# Side-chain changes in a minibinder against a carboxymuconolactone decarboxylase-like protein

The target is a carboxymuconolactone decarboxylase-like domain-containing protein from Cytophagales.

Target sequence: MRLNILKNGHTFLQKLQFRMIKKMMGEVPGPIAVMSYRRQFFGKHFAPWLNKTMRKMKHWTVGEVELMAAFVSKNNECQYCYGDHVEVAKNVYEEKLIMAIMEDINTADIDDKLKAILQFLQKLTVNPSTLTKDDIAPLREAGLSNEAIQEAVQVCGAFSVINRLADAFDFELSSRPAKVARFLFKNGYGMASVKG

Starting binder sequence: GDDDDDETVERLREDAASSRNWLEFLERMLARLKRRLKRRRAAPDAGSPANQRKIRRIKEKIETVKDDYKEMKKYYDNTLDDLAQ

Modelled complex:
């Protein structure tokens, strides 16, 4: 059931912030609107954590993290998040490579570490209850540390939450996806944060 | 009652924290735009029509961010004044 909070649930400060976001991005993205509604939870906890997830990884570049976000969203069948994060990833990777990865990770021409982790994230996203210790061995053979694996799992978790929010609230596809993507690539995800 | 006053103070504190975070975000964005402007002015092709159009767009973005910063700063300062009362 959809809540009418995207139109009527925001404070004066949030409406001021949304006016500024609309100038910067051309629109107010649905995830920002939802996260702003319950700032005591989303602003204090989820939004700062999402920004750390997407911009503060030790073992993965910003481009690789955005590619993981797009891949998880593809496998969760979230068209909204898939479309936006493909556009963000295009700031680092050629579109042809991104599309090859999304069509068939097994044949994509990418480095061994990135391929192994994306193959793992595919199973983690689609069939998590079937994971066993044997699924970890290919990651270690590719040279991934426990910390690198944990970081990728964190991206999967963050986007599994966002993908479900997008589906639950039926976010409209971005009307200006390249503009939104350039903004997120340059500025990150911290604008809904309330940490003091 | 006293519970209503506590909720009002907590909302004002959250507003201050959110508007403060927004000001810091705008400061980072402004700094990034100013660096991008400096690089384009120093480029060998700075005088080209294409580069001059990009310079103009960056300058317009800088002015927009400055105006937004002023407006958010006014809100933040007013929120701090309300908390002091």
């Amino acid at each position: 059931m959809r809540l009418n909070i995207l139109k009527n649930g925001h404070t004066f400060l949030q409406k001021l912030q949304f006016r500024m976001i609309k100038k910067m991005m051309g629109e107010v993205p649905g995830p920002i609107a939802v996260m702003s509604y319950r700032r005591q939870f989303f602003g204090k906890h989820f939004a700062p954590w999402l920004n750390k997830t997407m911009r503060k990884m030790k073992h993965w570049t910003v481009g690789e993290v955005e590619l993981m976000a797009a891949f998880v969203s593809k496998n969760n069948e979230c068209q909204y998040c898939y479309g936006d994060h493909v556009e963000v990833a295009k700031n680092v990777y050629e579109e042809k490579l991104i599309m090859a990865i999304m069509e068939d990770i097994n044949t994509a021409d990418i480095d061994d570490k990135l391929k192994a982790i994306l193959q793992f994230l595919q199973k983690l996203t689609v069939n998590p209850s079937t994971l066993t210790k044997d699924d970890i061995a290919p990651l270690r053979e590719a040279g991934l540390s426990n910390e690198a694996i944990q970081e990728a799992v964190q991206v999967c978790g963050a986007f599994s939450v966002i993908n479900r929010l997008a589906d639950a609230f039926d976010f409209e596809l971005s009307s200006r996806p390249a503009k939104v993507a350039r903004f997120l690539f340059k500025n990150g995800y911290g604008m809904a944060s309330v940490k003091g | 009652g006293d519970d209503d006053d506590d909720e009002t103070v907590e909302r004002l504190r959250e507003d201050a924290a959110s508007s403060r975070n927004w000001l810091e975000f705008l400061e980072r964005m402004l700094a990034r735009l100013k660096r991008r402007l400096k690089r384009r002015r120093a480029a060998p092709d700075a005088g080209s029509p294409a580069n001059q159009r990009k310079i103009r767009r960056i300058k317009e973005k800088i002015e927009t961010v400055k105006d937004d910063y002023k407006e958010m700063k006014k809100y933040y300062d007013n929120t701090l004044d309300d908390l002091a009362q």

All structures and effects described here were predicted by computation and judged at the binding interface, not measured.

## Helix 1 and its neighbors on helix 2

The first mutant was E14->Y + S19->I + W22->N + E71->M. Binder E14 and E71 had formed salt bridges with target R39 and R19, S19 had touched target L13, and W22 had rested against target Q17, M20, I21 and M191. Predicted affinity fell sharply. No reliable complex emerged, perhaps because two charge pairs and a large aromatic contact were removed together.

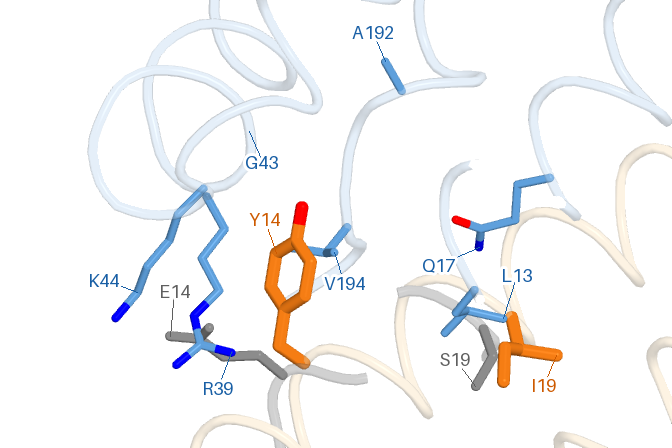
E14->Y and S19->I near target L13, Q17, R39 and K44, with old side chains in gray, new ones in orange and target residues in blue. Only one of the repeated predictions is pictured each time, with dashes for its possible hydrogen bonds; a bond that most other predictions lack is treated as absent in the text.

D15->Y + R32->H changed an aspartate that paired with target R39 and touched L13, and an arginine that hydrogen-bonded to target N187 and the K186 backbone. This caused a steep drop in predicted affinity. The binder's position became uncertain; tyrosine's inability to replace the salt bridge was one plausible cause.

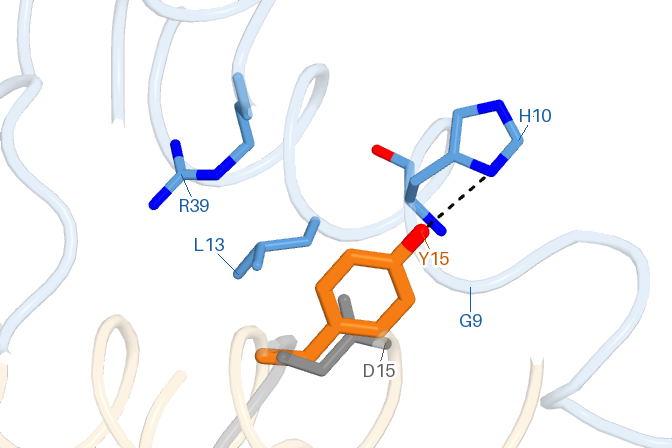
D15->Y beside target H10, L13 and R39.

In N21->H + E71->Y, the old asparagine had hydrogen-bonded to the backbone of target G190 and S193, while the glutamate had lain along target L16 and M20 and paired with R19. Predicted affinity was far lower, with no dependable placement of the binder. Either ring may have been too bulky for the polar contact it replaced.

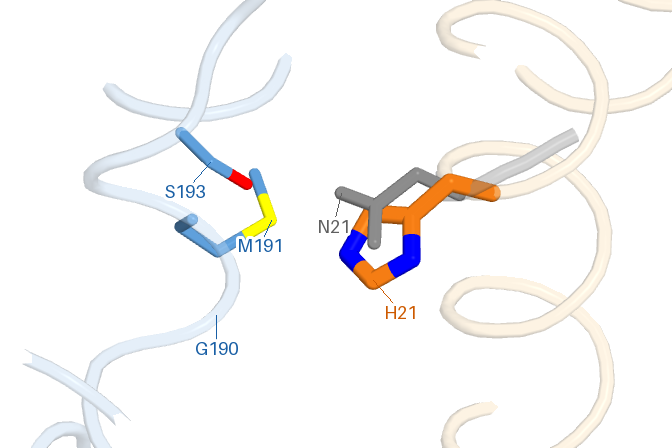
N21->H beside target G190, M191 and S193.

E14->L + A17->L + S19->N + R32->Y altered the binder's contacts with target R39 and Q40, V194, L13, and K186 and N187, respectively. Predicted affinity fell a long way. Binder L14 touched target R39, Q40, K44 and V194, positions 17 and 19 kept their partners, and Y32 only grazed target K186. Nonpolar contact probably made up poorly for the lost salt bridge and hydrogen bonds.

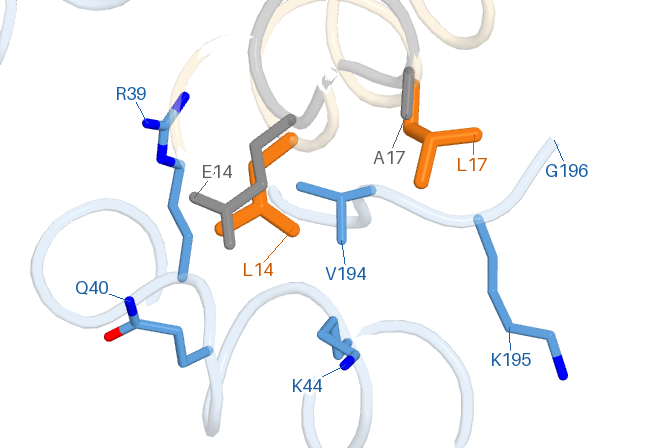
E14->L and A17->L near target R39, Q40, K44 and V194.

E10->K + E14->P + N21->S + D68->G replaced three acids, paired with target K44, R39 and K23 respectively, and the asparagine holding the target's G190–S193 loop. A large fall in predicted affinity followed. All three salt bridges vanished, and binder S21 bonded to the target's K195 backbone instead. Proline and glycine may also have destabilized the helices.

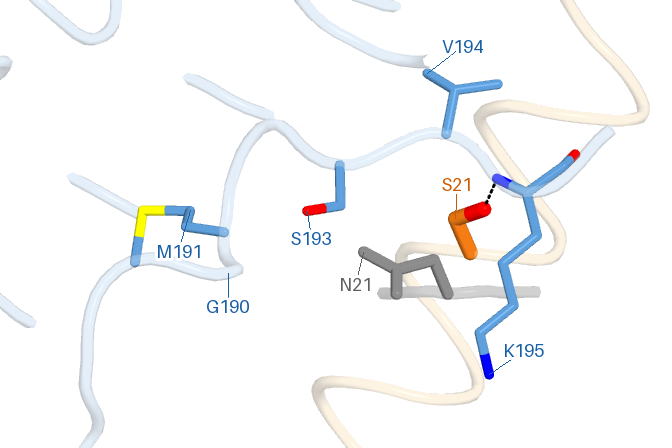
N21->S beside target G190, S193 and K195.

## The aromatic contacts and the edge near target R39

F25->Y + Y75->R changed two binder rings, one against target F183 and N187, the other against target F12 and L13. Predicted affinity dropped markedly. Yet Y25 added target G190, M191 and a hydrogen bond to the N187 backbone, and R75 added target L16, although binder S19 lost L13. The contacts did not readily explain the result, but placing a charge and a hydroxyl among hydrophobic groups may have been costly.

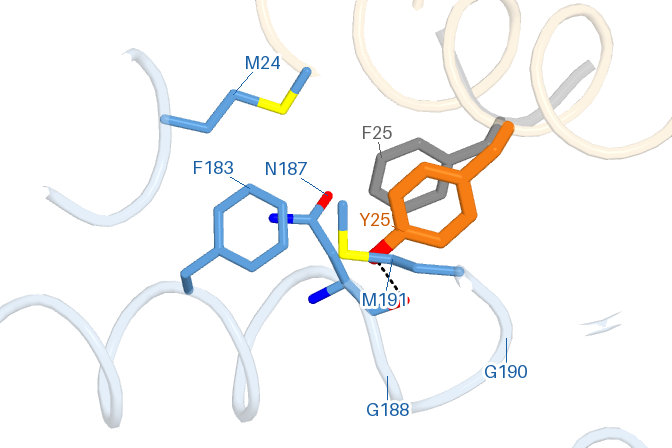
F25->Y among target F183, N187, G190 and M191.

E14->G + D15->A + N21->D + Y75->H replaced both acids paired with target R39, the asparagine bonded to the target loop, and the tyrosine on target F12 and L13. Predicted affinity fell steeply, and the complex could not be modelled reliably. Besides the loss of both acids, a likely problem was that aspartate cannot donate hydrogen bonds to a backbone as asparagine can.

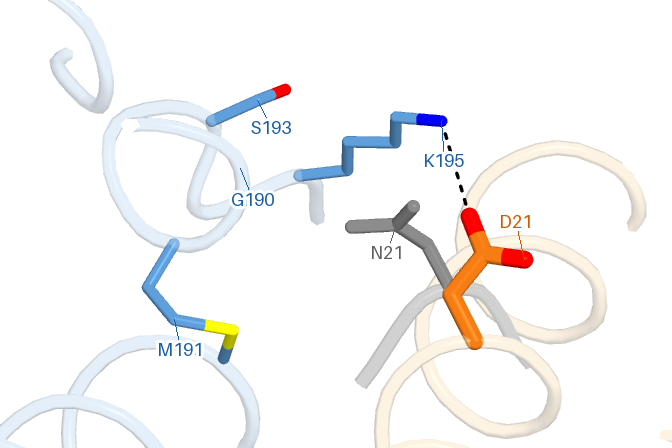
N21->D near target G190, S193 and K195.

Next came E14->D + S18->Q + W22->F + R32->N. Binder E14 had engaged target R39 and Q40, S18 had hydrogen-bonded to Q17, W22 had covered Q17, M20, I21 and M191, and R32 had bonded to K186 and N187. Predicted affinity rose, and this mutant became the parent sequence.

Binder D14 kept target Q40 and paired with K44. The longer Q18 hydrogen-bonded to both target Q17 and R39 while touching L13 and V194. F22 retained the tryptophan's partners, and N32 largely withdrew from the target. The wider reach of Q18 was an attractive explanation, but no change was tested alone.

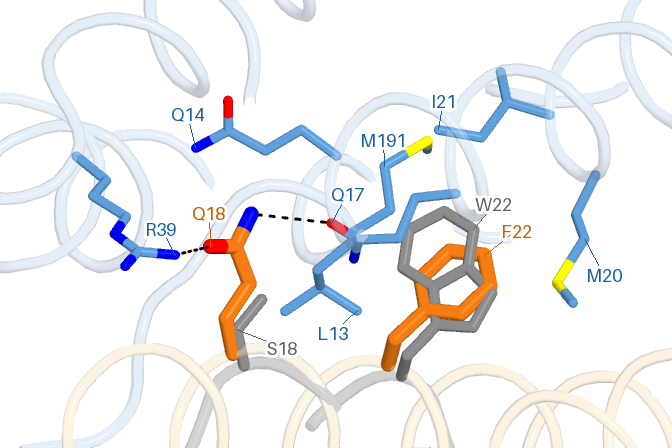
S18->Q and W22->F near target L13, Q17, M20, I21, R39 and M191.

R11->V + D14->E + Q18->M + E24->R was made on this new parent. Binder R11 had only brushed target R39, D14 had held Q40 and K44, Q18 had bonded to Q17 and R39, and E24 had paired with K195. The mutant's predicted affinity was much lower. V11 stayed peripheral and E14 switched back to target R39, while M18 made no hydrogen bonds and R24 lost target K195. Those polar losses plausibly contributed.

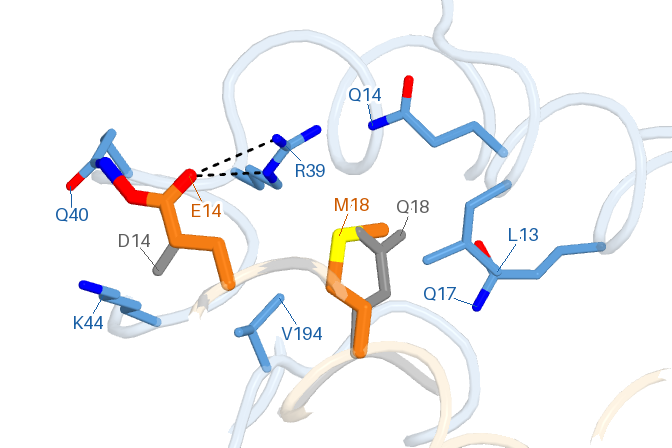
Q18->M and D14->E near target Q17, R39, Q40 and K44.

## The hydrophobic surface around target L16 and M20

N32->V + D68->E + E71->D + Y75->F made mostly conservative swaps. Binder N32 had skimmed target K186 and N187, D68 had paired with K23 and touched M20, E71 had lain on L16 and M20, and Y75 on F12, L13 and L16. Predicted affinity fell substantially. V32 remained marginal, E68 touched target M20 and M24 without the salt bridge, and both D71 and F75 lost target L16. Side-chain length seemed to matter here, even with charge preserved.

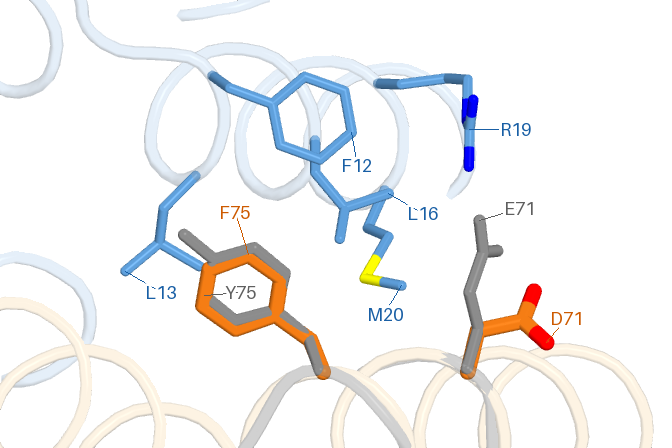
Y75->F and E71->D near target F12, L13, L16 and M20.

In E10->Q + D14->E + E24->P + M72->Q, binder E10 had no stable partner in the parent, D14 and E24 had paired with target K44 and K195, and M72 had spanned target L13, L16, Q17 and M20. The result was a large loss of predicted affinity. Q10 and P24 made no lasting contact, E14 returned to target R39, and Q72 kept only target L16. Binder F22 also lost target I21 and M191, suggesting that the hydrophobic center had loosened.

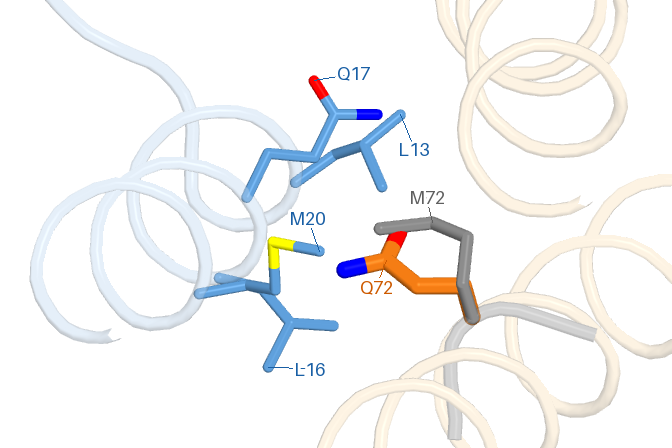
M72->Q beside target L13, L16, Q17 and M20.

E10->V + F22->L + F25->G + D68->L replaced the unengaged glutamate, the rings covering target M20, I21, F183 and M191, and the acid paired with target K23. Predicted affinity plunged. The binder had no well-defined position, probably in part because leucine and glycine could not fill the space left by the rings.

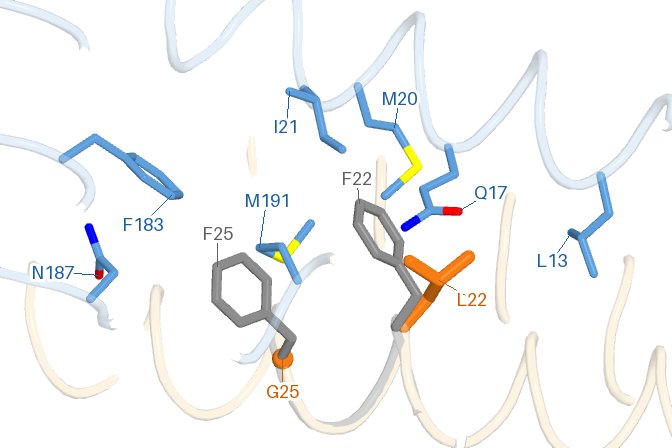
F22->L and F25->G near target M20, I21, F183 and M191.

## The rim of the interface

D15->Y + L26->M changed the aspartate against target L13 and R39, and a leucine that scarcely reached target M24. Predicted affinity fell heavily, and no trustworthy complex resulted. As the earlier mutant containing D15->Y had behaved the same way, that change was the stronger suspect.

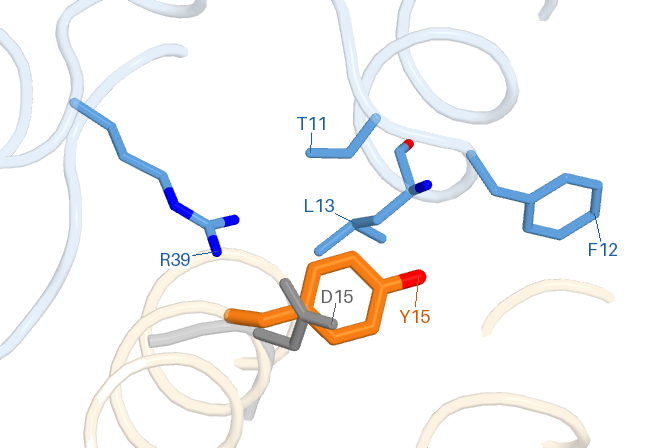
D15->Y near target F12, L13 and R39, with the mutant laid onto the earlier design's pose.

K61->E + D68->N replaced a lysine with no lasting target contact and the aspartate that touched target M20 and paired with K23. Predicted affinity went up, making this the parent sequence. E61 remained unengaged, while N68 traded the salt bridge for a hydrogen bond to the target's M20 backbone. Binder L26 now met target M24, and M29 reached N187. The amide could donate a bond that glycine, glutamate and leucine side chains could not, which may have helped, though an indirect effect of E61 was also possible.

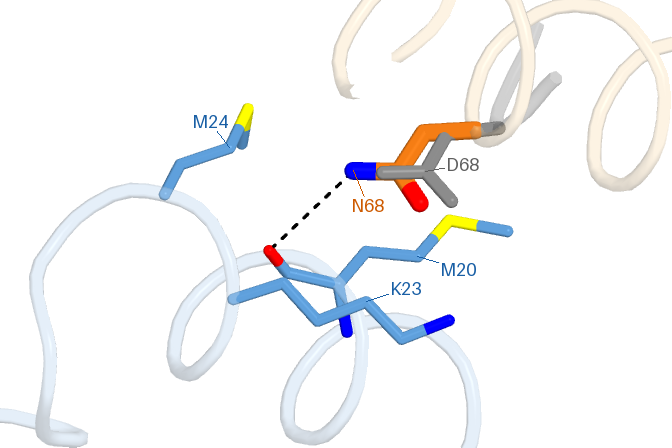
D68->N beside target M20, K23 and M24.

E10->A + R36->E changed the unengaged glutamate and an arginine lying against the like-charged target K186. Predicted affinity stayed about level, so the parent was kept. A10 made no steady contact, while E36 formed a salt bridge with target K186. Such a pair at the rim may have gained little over contact with water.

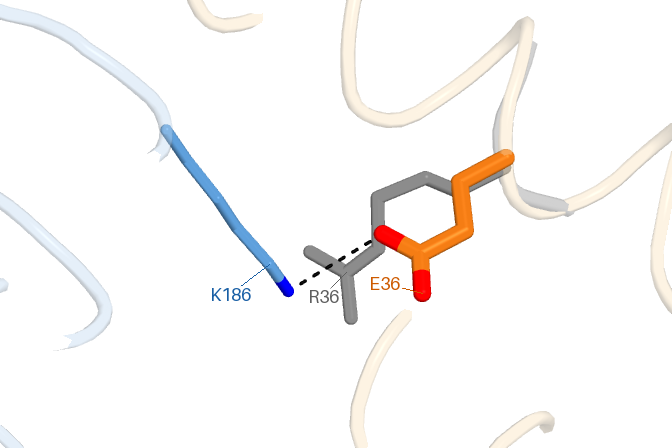
R36->E beside target K186.

In D14->N + D15->T + N21->I + M29->Y, the old acids had paired with target K44 and R39, N21 had bonded to the G190 and S193 backbone, and M29 had touched M24, F183 and N187. Predicted affinity declined sharply. Y29 kept those partners, but N14 and T15 nearly left the target, and I21 touched target V194 and K195 without hydrogen bonds. Binder Q18 also lost its bond to R39, so the polar network had apparently unravelled.

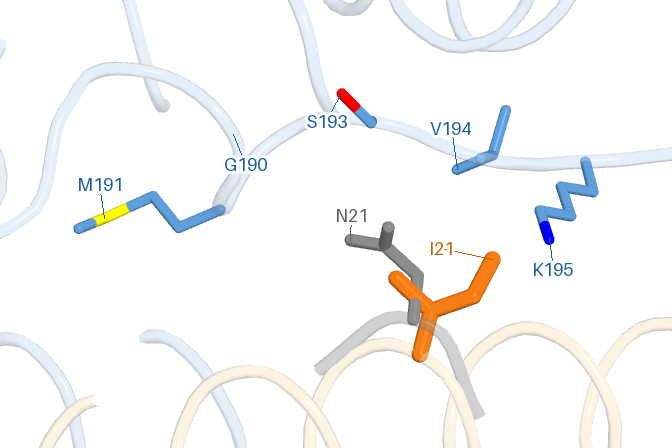
N21->I near target G190, S193, V194 and K195.

## What the target wants from a binder

The best design overall carried E14->D + S18->Q + W22->F + R32->N + K61->E + D68->N, with higher predicted affinity than the start and a confidently modelled interface.

Final binder sequence: GDDDDDETVERLRDDAAQSRNFLEFLERMLANLKRRLKRRRAAPDAGSPANQRKIRRIKEEIETVKDNYKEMKKYYDNTLDDLAQ

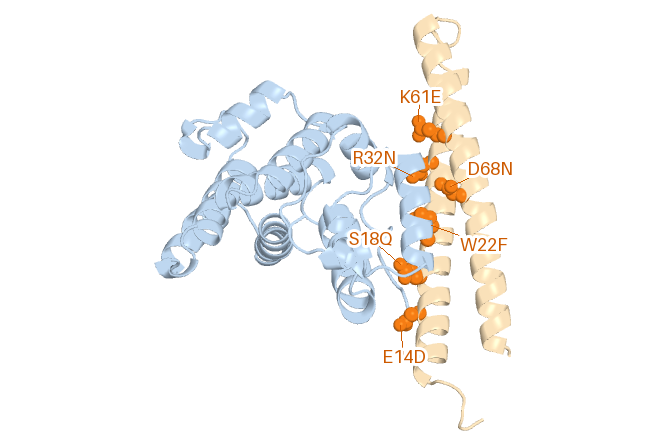
The final complex, with the target in pale blue, the binder in pale orange and side chains that differ from the start as orange spheres.

The predictions favor a hydrophobic center: binder F22, F25 and M29 against target M20, I21, M24, F183 and M191, and binder M72, Y75 and the long side chain of E71 over target F12, L13, L16 and M20.

Around it, they favor acids at binder positions 14 and 15 facing target K44 and R39. They also favor amides: Q18 linking target Q17 and R39, N21 holding the loop backbone at G190 and S193, and N68 bonding to the M20 backbone. Binder positions 10, 32 and 36 appear more tolerant.

The predictions argue against removing those acids, replacing N21, giving up the rings at 22 and 25, or making position 72 or 75 more polar. Extra contacts or a new salt bridge did not guarantee higher predicted affinity. Because every mutant combined changes, these preferences are inferences from patterns rather than isolated effects.